# Editing a minibinder against a DUF4489 domain-containing protein

The target, a DUF4489 domain-containing protein from Bacillota: MNSMSKCHDDHDGCRKEKDLCPTIIRCSTPGGVTLPPATVLGTAFPLTALTLNTSRLNNACVKLEFTSNLVAAVAFTGTVNFQVFKQCRGQATPVPVGPAFTFSLVALLTSQAFTFFVCDCGDTCCDECCTYSVIATVTSAVTVGTLSINNATLGAIATCGSSSCC

The starting minibinder: NLPAEMHRNILEILILMAKKQGLEKGYQEELDRLNREYEEAARRGDKKGMERVIEKYRRLIRRILKVLEKQGLEEYREFFDFAKKVLAQ

The predicted pose of the binder on its target:
Amino acid sequence: MNSMSKCHDDHDGCRKEKDLCPTIIRCSTPGGVTLPPATVLGTAFPLTALTLNTSRLNNACVKLEFTSNLVAAVAFTGTVNFQVFKQCRGQATPVPVGPAFTFSLVALLTSQAFTFFVCDCGDTCCDECCTYSVIATVTSAVTVGTLSINNATLGAIATCGSSSCC
Amino acid sequence: NLPAEMHRNILEILILMAKKQGLEKGYQEELDRLNREYEEAARRGDKKGMERVIEKYRRLIRRILKVLEKQGLEEYREFFDFAKKVLAQ
């Protein structure tokens, strides 16, 4: 159903959208990479991304959730950092959101879920369209064996924040 | 140093394989000792000492490979081939 009741009150269509606080959910298209043997320090692998428009949210607060399957089909040793980045329209360079999350493994024949979340809540009110991405970067000197990062998916839940935490 | 780290990483995996097969015979202790020897040589800037330890890593790799290949571990064949390729350099 729709048109005549898209804004379900005296609210003039989209003119006062900031008085309503919708919840926005976005999921990225799942990505994947396989790190080849002998991958060296600093090698970066973009995994997945989503785009989110928060212009209708007052003091937007975004929870970003990342999940993937990490597979060492034979063997793997190495250390990989996962970092969420944000780049909004007009920004030349993506900026990190939250900390890097470290995966370190010396193992045979293993498969495991690797999941973390970060929150992007701040004075980002009235931000336009932003792209959130996840990049895996090798942080050991070299890797041995093969690591597959499968089904890398980023989800975002965004709503209005508060200028006060209580 | 990239060559030293490559050999150490190969050894870590081979030692895990040996442990899984019940064939670990002091390899972890020897690796730990070689690691300390390498760090000592690096601290002194002793390039010849560092090269000697790399050769000791390579000998240990060859020893463990010989033991493991007798077990017919076909699922690890690609890794064994990779390790041999590194030793051939």

Every structure and outcome here is a computed prediction, and none has been measured.

## 1. N9T

Is a colleague right to expect N9T to bind more poorly than the starting design? Yes, predicted binding is far weaker. The binder's N9, in helix 1, rests against target T77 and V144 and hydrogen-bonds to the V142 backbone. With threonine, no reliable complex emerges, perhaps because its branch near the backbone crowds this spot. The starting design remains the incumbent.

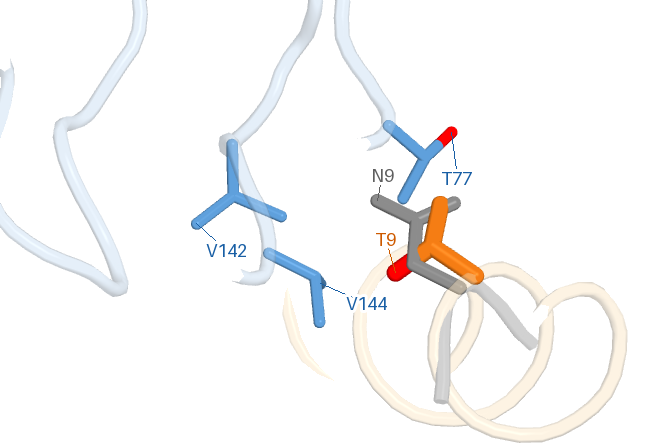
N9T near target T77, V142 and V144, with the old side chain gray, the new one orange and target residues blue. In every panel, a dashed line is a polar contact in that particular model; a bond that most other predictions lack is treated as absent in the text.

## 2. L16F/F79Y

What does L16F/F79Y do to the interaction? It greatly loosens the modelled interaction. In the incumbent, L16 covers target V106, A107 and L108, while F79, in helix 4, meets target V144. The variant cannot be placed with confidence, and either the added ring or the added hydroxyl could be responsible.

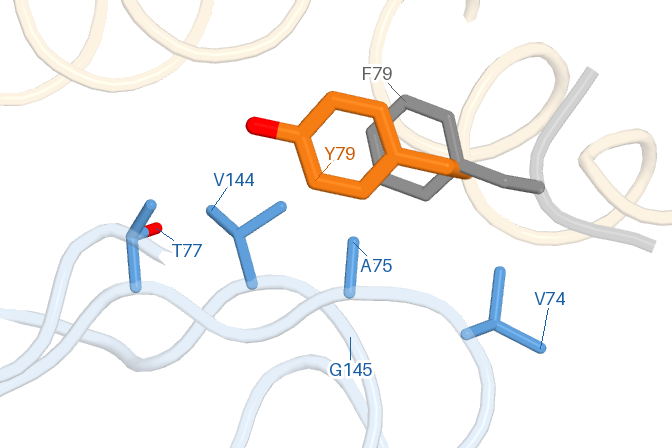
F79Y near target V74, A75, V144 and G145.

## 3. L2P/F79L

Does L2P/F79L gain or lose affinity? It loses predicted affinity. Proline gives up binder L2's contact with target V142, and L79 only grazes target A75 and V144. Contacts with target P37 and A38 also disappear. Thinner nonpolar packing is a likely cause, though the edits cannot be separated.

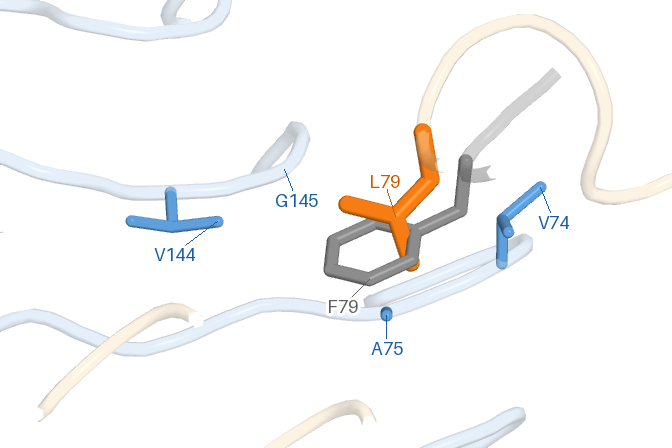
F79L near target V74, A75, V144 and G145.

## 4. N9G

Weaker or stronger: the binder with N9G? Much stronger in the prediction, making it the new incumbent. Glycine forfeits the hydrogen bond to target V142 and scarcely reaches T77 and V144. However, binder I13 trades target L108 for F76 and V144. Removing the side chain probably lets helix 1 settle more snugly.

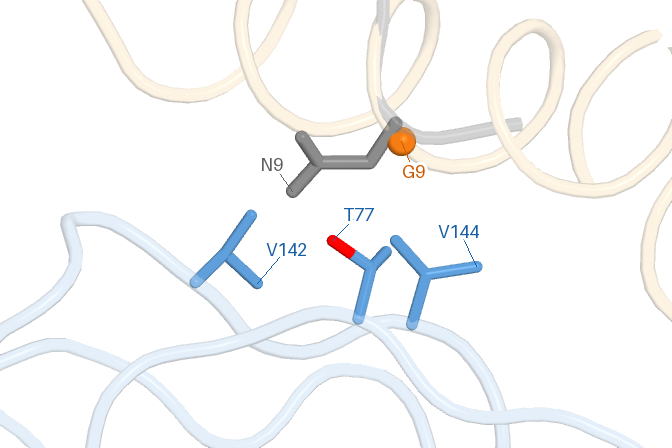
N9G near target T77, V142 and V144.

## 5. G9T/E75M

Would G9T/E75M bind less well than the incumbent? Yes, it is predicted to bind far less well. Binder G9 and E75 make only glancing contacts, the latter with target V74, yet the variant has no dependable placement. Threonine is the likelier culprit, given variant 1.

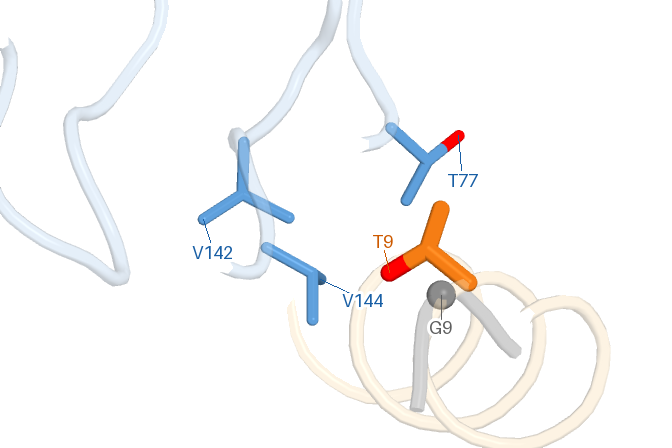
G9T near target T77, V142 and V144.

## 6. E12K/F79W

Is it true that E12K/F79W binds more poorly than the incumbent? Yes, computed binding is far poorer. Lysine keeps binder E12's contact with target V106 but loses its hydrogen bond to T77. Tryptophan touches more of the target, adding V74, A75 and G145, while binder I13 loses target F76, T77 and V144. Either edit may unseat helix 1.

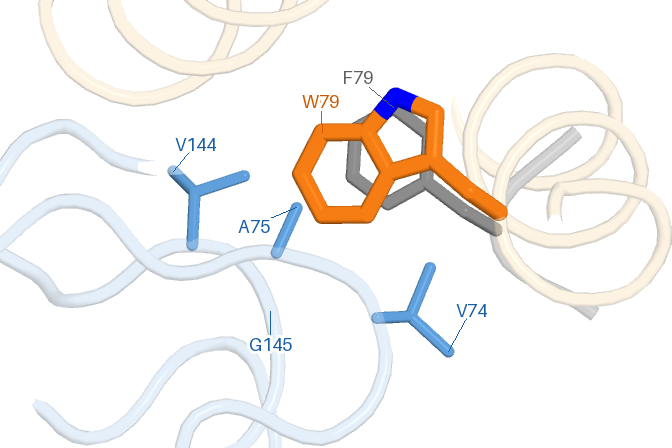
F79W near target V74, A75, V144 and G145.

## 7. L16G

What does L16G do to the interaction? It is predicted to loosen it sharply. Leucine spans target V106, A107 and L108, whereas glycine merely brushes L108. This nonpolar strand apparently needs covering, and glycine may also destabilize the helix.

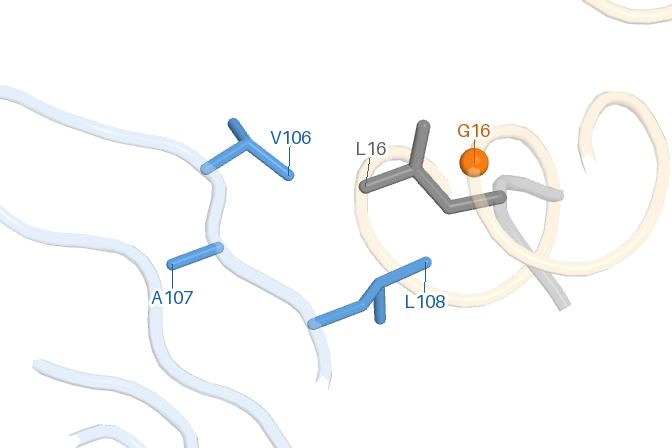
L16G near target V106, A107 and L108.

## 8. F79R/F82Y

Does F79R/F82Y gain or lose affinity? Its expected affinity falls steeply. The incumbent's F79 lies against target V144, and its F82 against target P37 and A38. The variant finds no convincing fit. A charge and a hydroxyl plausibly suit these nonpolar loops poorly, though neither is tested alone.

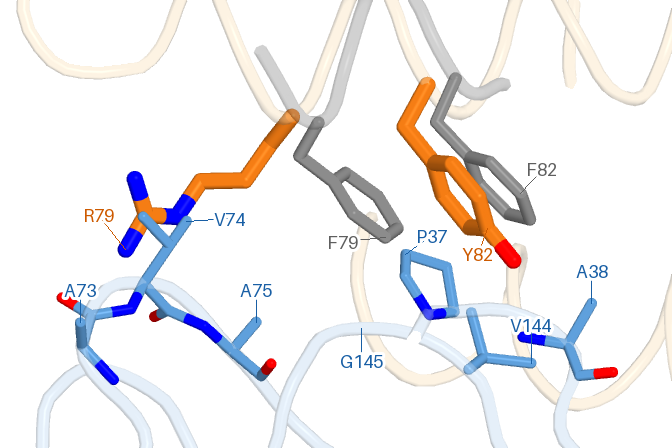
F79R/F82Y, overlaid on the incumbent's pose, near target P37, A38, V74 and V144.

## 9. M6I/G9Q

Weaker or stronger: the binder with M6I/G9Q? Weaker, as modelled. Isoleucine keeps target V142 but loses A38. Glutamine adds hydrogen bonds to target T77 and V142, but binder E12 loses its bond to target T77, and binder I13 leaves target F76 and V144. The new bonds seem not to repay the lost contacts.

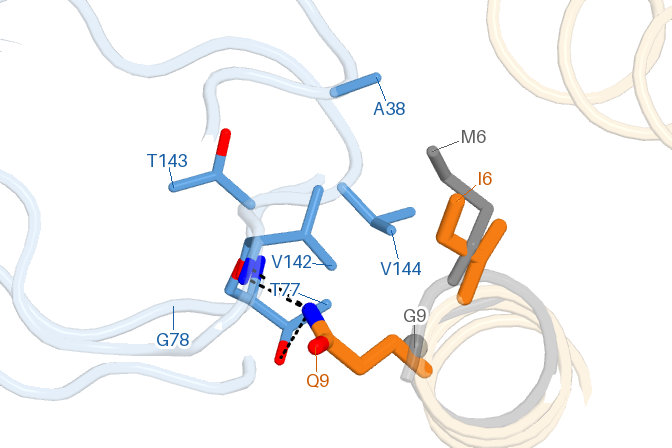
M6I/G9Q near target A38, T77, V142 and V144.

## 10. I13Y/L16W

Would I13Y/L16W bind less well than the incumbent? Yes, far less well by prediction. Binder I13 nestles among target A75, F76, T77 and V144, with binder L16 on the V106–L108 strand. With two large rings, no trustworthy complex forms, suggesting that at least one lacks room.

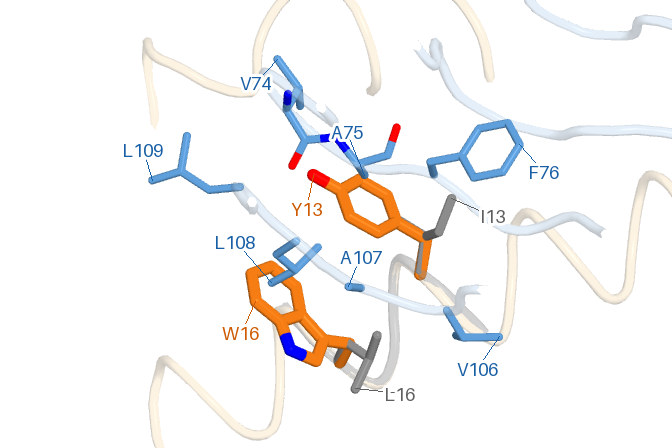
I13Y/L16W, overlaid on the incumbent's pose, near target A75, F76, V106 and L108.

## 11. L16R

Is a colleague right that L16R binds more poorly than the incumbent? Yes, predicted binding is weaker. Arginine still lies along target V106 and L108 and adds a hydrogen bond to the V106 backbone, but loses A107. Its nonpolar stem probably replaces leucine only in part.

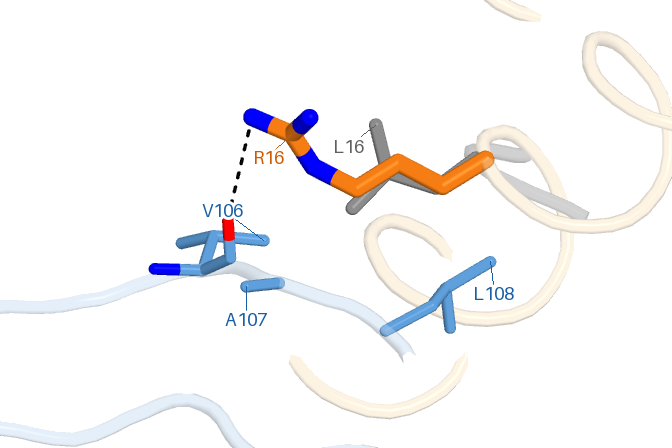
L16R near target V106, A107 and L108.

## 12. F79H

What does F79H do to the interaction? It loosens the computed interaction greatly. Histidine meets target V74 and A75 instead of V144, which binder F82 now contacts. A smaller, more polar ring appears to be a poor partner for that valine.

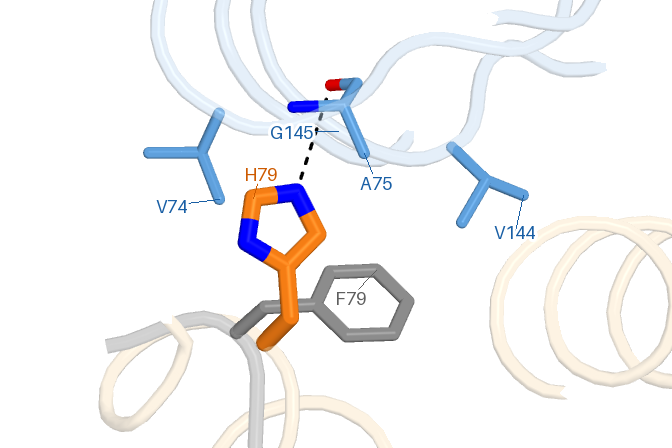
F79H near target V74, A75, V144 and G145.

## 13. I13L/F82W

Does I13L/F82W gain or lose affinity? It gains predicted affinity, and both edits join N9G in the incumbent. Leucine keeps isoleucine's target partners, A75, F76, T77 and V144. Tryptophan holds target P37 and exchanges A38 for V144, while binder Y76 moves from target V74 to L108 and L109. Bridging two loops with the larger ring may help, but neither edit can be credited alone.

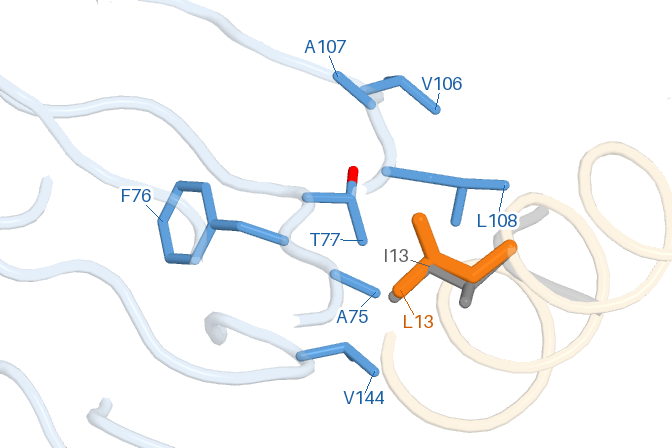
I13L near target A75, F76, T77 and V144.

## 14. E12L/L13D

Weaker or stronger: the binder with E12L/L13D? Far weaker in the model. Binder position 12 only skims target T77 and V106, before and after. Aspartate keeps target A75 and hydrogen-bonds to T77, but abandons F76 and V144. Placing a charge in this largely nonpolar patch is probably the main cost.

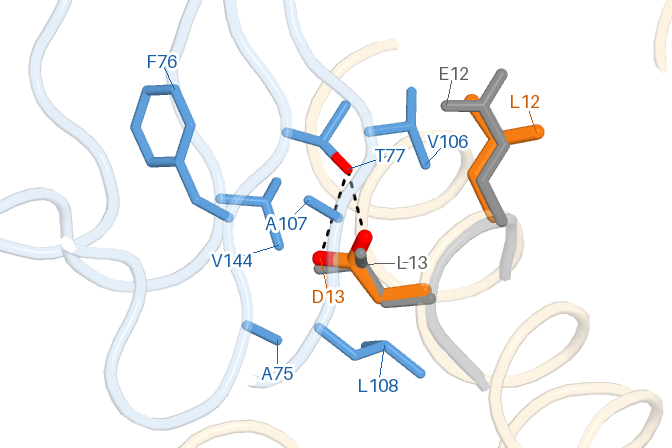
E12L/L13D near target A75, F76, T77, V106 and V144.

## 15. L16M

Would L16M bind less well than the incumbent? No, it is expected to bind about as well. Methionine covers the same target residues, V106, A107 and L108, and binder E75 picks up target L109. A flexible nonpolar chain of similar size seems sufficient, but the incumbent keeps leucine.

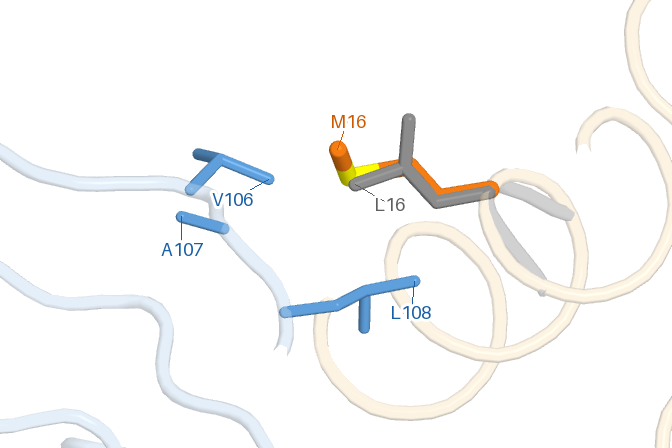
L16M near target V106, A107 and L108.

## 16. M6L/E12I

Is it true that M6L/E12I binds more poorly than the incumbent? No, it is predicted to bind more strongly, and both edits are kept. Leucine rests on target V142 as methionine does. Isoleucine only brushes target V106, whereas glutamate also grazes T77. These contacts do not explain the gain.

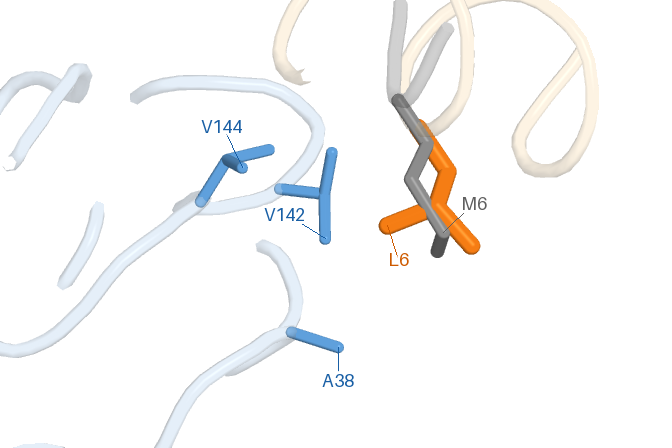
M6L near target A38, V142 and V144.

## 17. G9K/L13W

What does G9K/L13W do to the interaction? It severely loosens the predicted interaction, so the incumbent stands. Binder G9 and L13 both face target T77 and V144, and enlarging them together leaves no credible complex. Crowding is a reasonable inference, though lysine's charge may contribute.

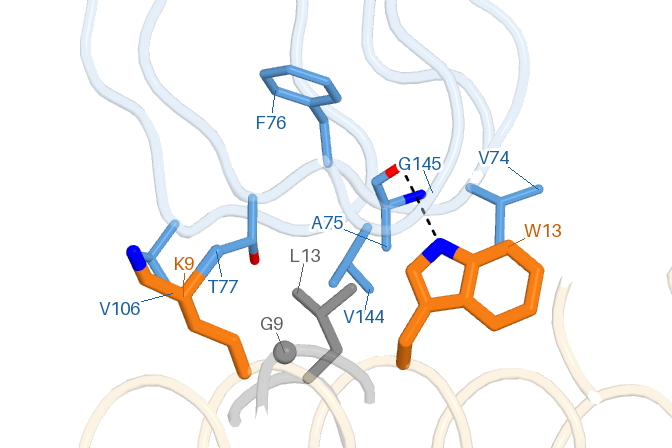
G9K/L13W near target A75, F76, T77 and V144.

## What this target wants from a binder

The best design overall is variant 16, which carries M6L/N9G/E12I/I13L/F82W. It has a confidently modelled interface and is predicted to bind far better than the start.

Its sequence: NLPAELHRGILILLILMAKKQGLEKGYQEELDRLNREYEEAARRGDKKGMERVIEKYRRLIRRILKVLEKQGLEEYREFFDWAKKVLAQ

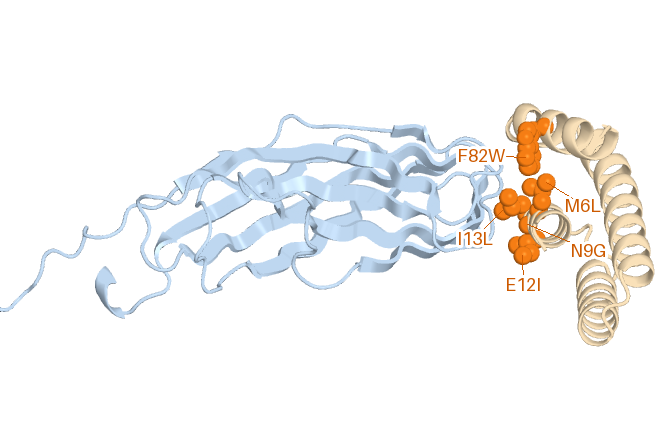
The final complex, with the target pale blue, the binder pale orange and side chains that differ from the start as orange spheres.

The predictions favor a close-fitting, mostly nonpolar face built from helices 1 and 4. In helix 1, they prefer glycine at position 9, apparently making room for binder L13 to sit among target A75, F76, T77 and V144. Position 13 suits leucine or isoleucine, and position 16 suits leucine or methionine across target V106–L108. Binder L2 and L6 cover target V142, while binder M17 and K20 meet target L108.

In helix 4, the predictions favor phenylalanine at position 79, against target V144 and G145. Every variant replacing it fares worse, although only histidine is tested alone. Binder W82 spans target P37 and V144, and binder Y76 lies on target L108 and L109.

The predictions disfavor threonine at binder position 9 and glycine or arginine at 16. Paired edits also argue, less directly, against long side chains at 9, aspartate at 13, and large rings at 13 or 16. Throughout, they favor preserving nonpolar packing over adding hydrogen bonds at its expense.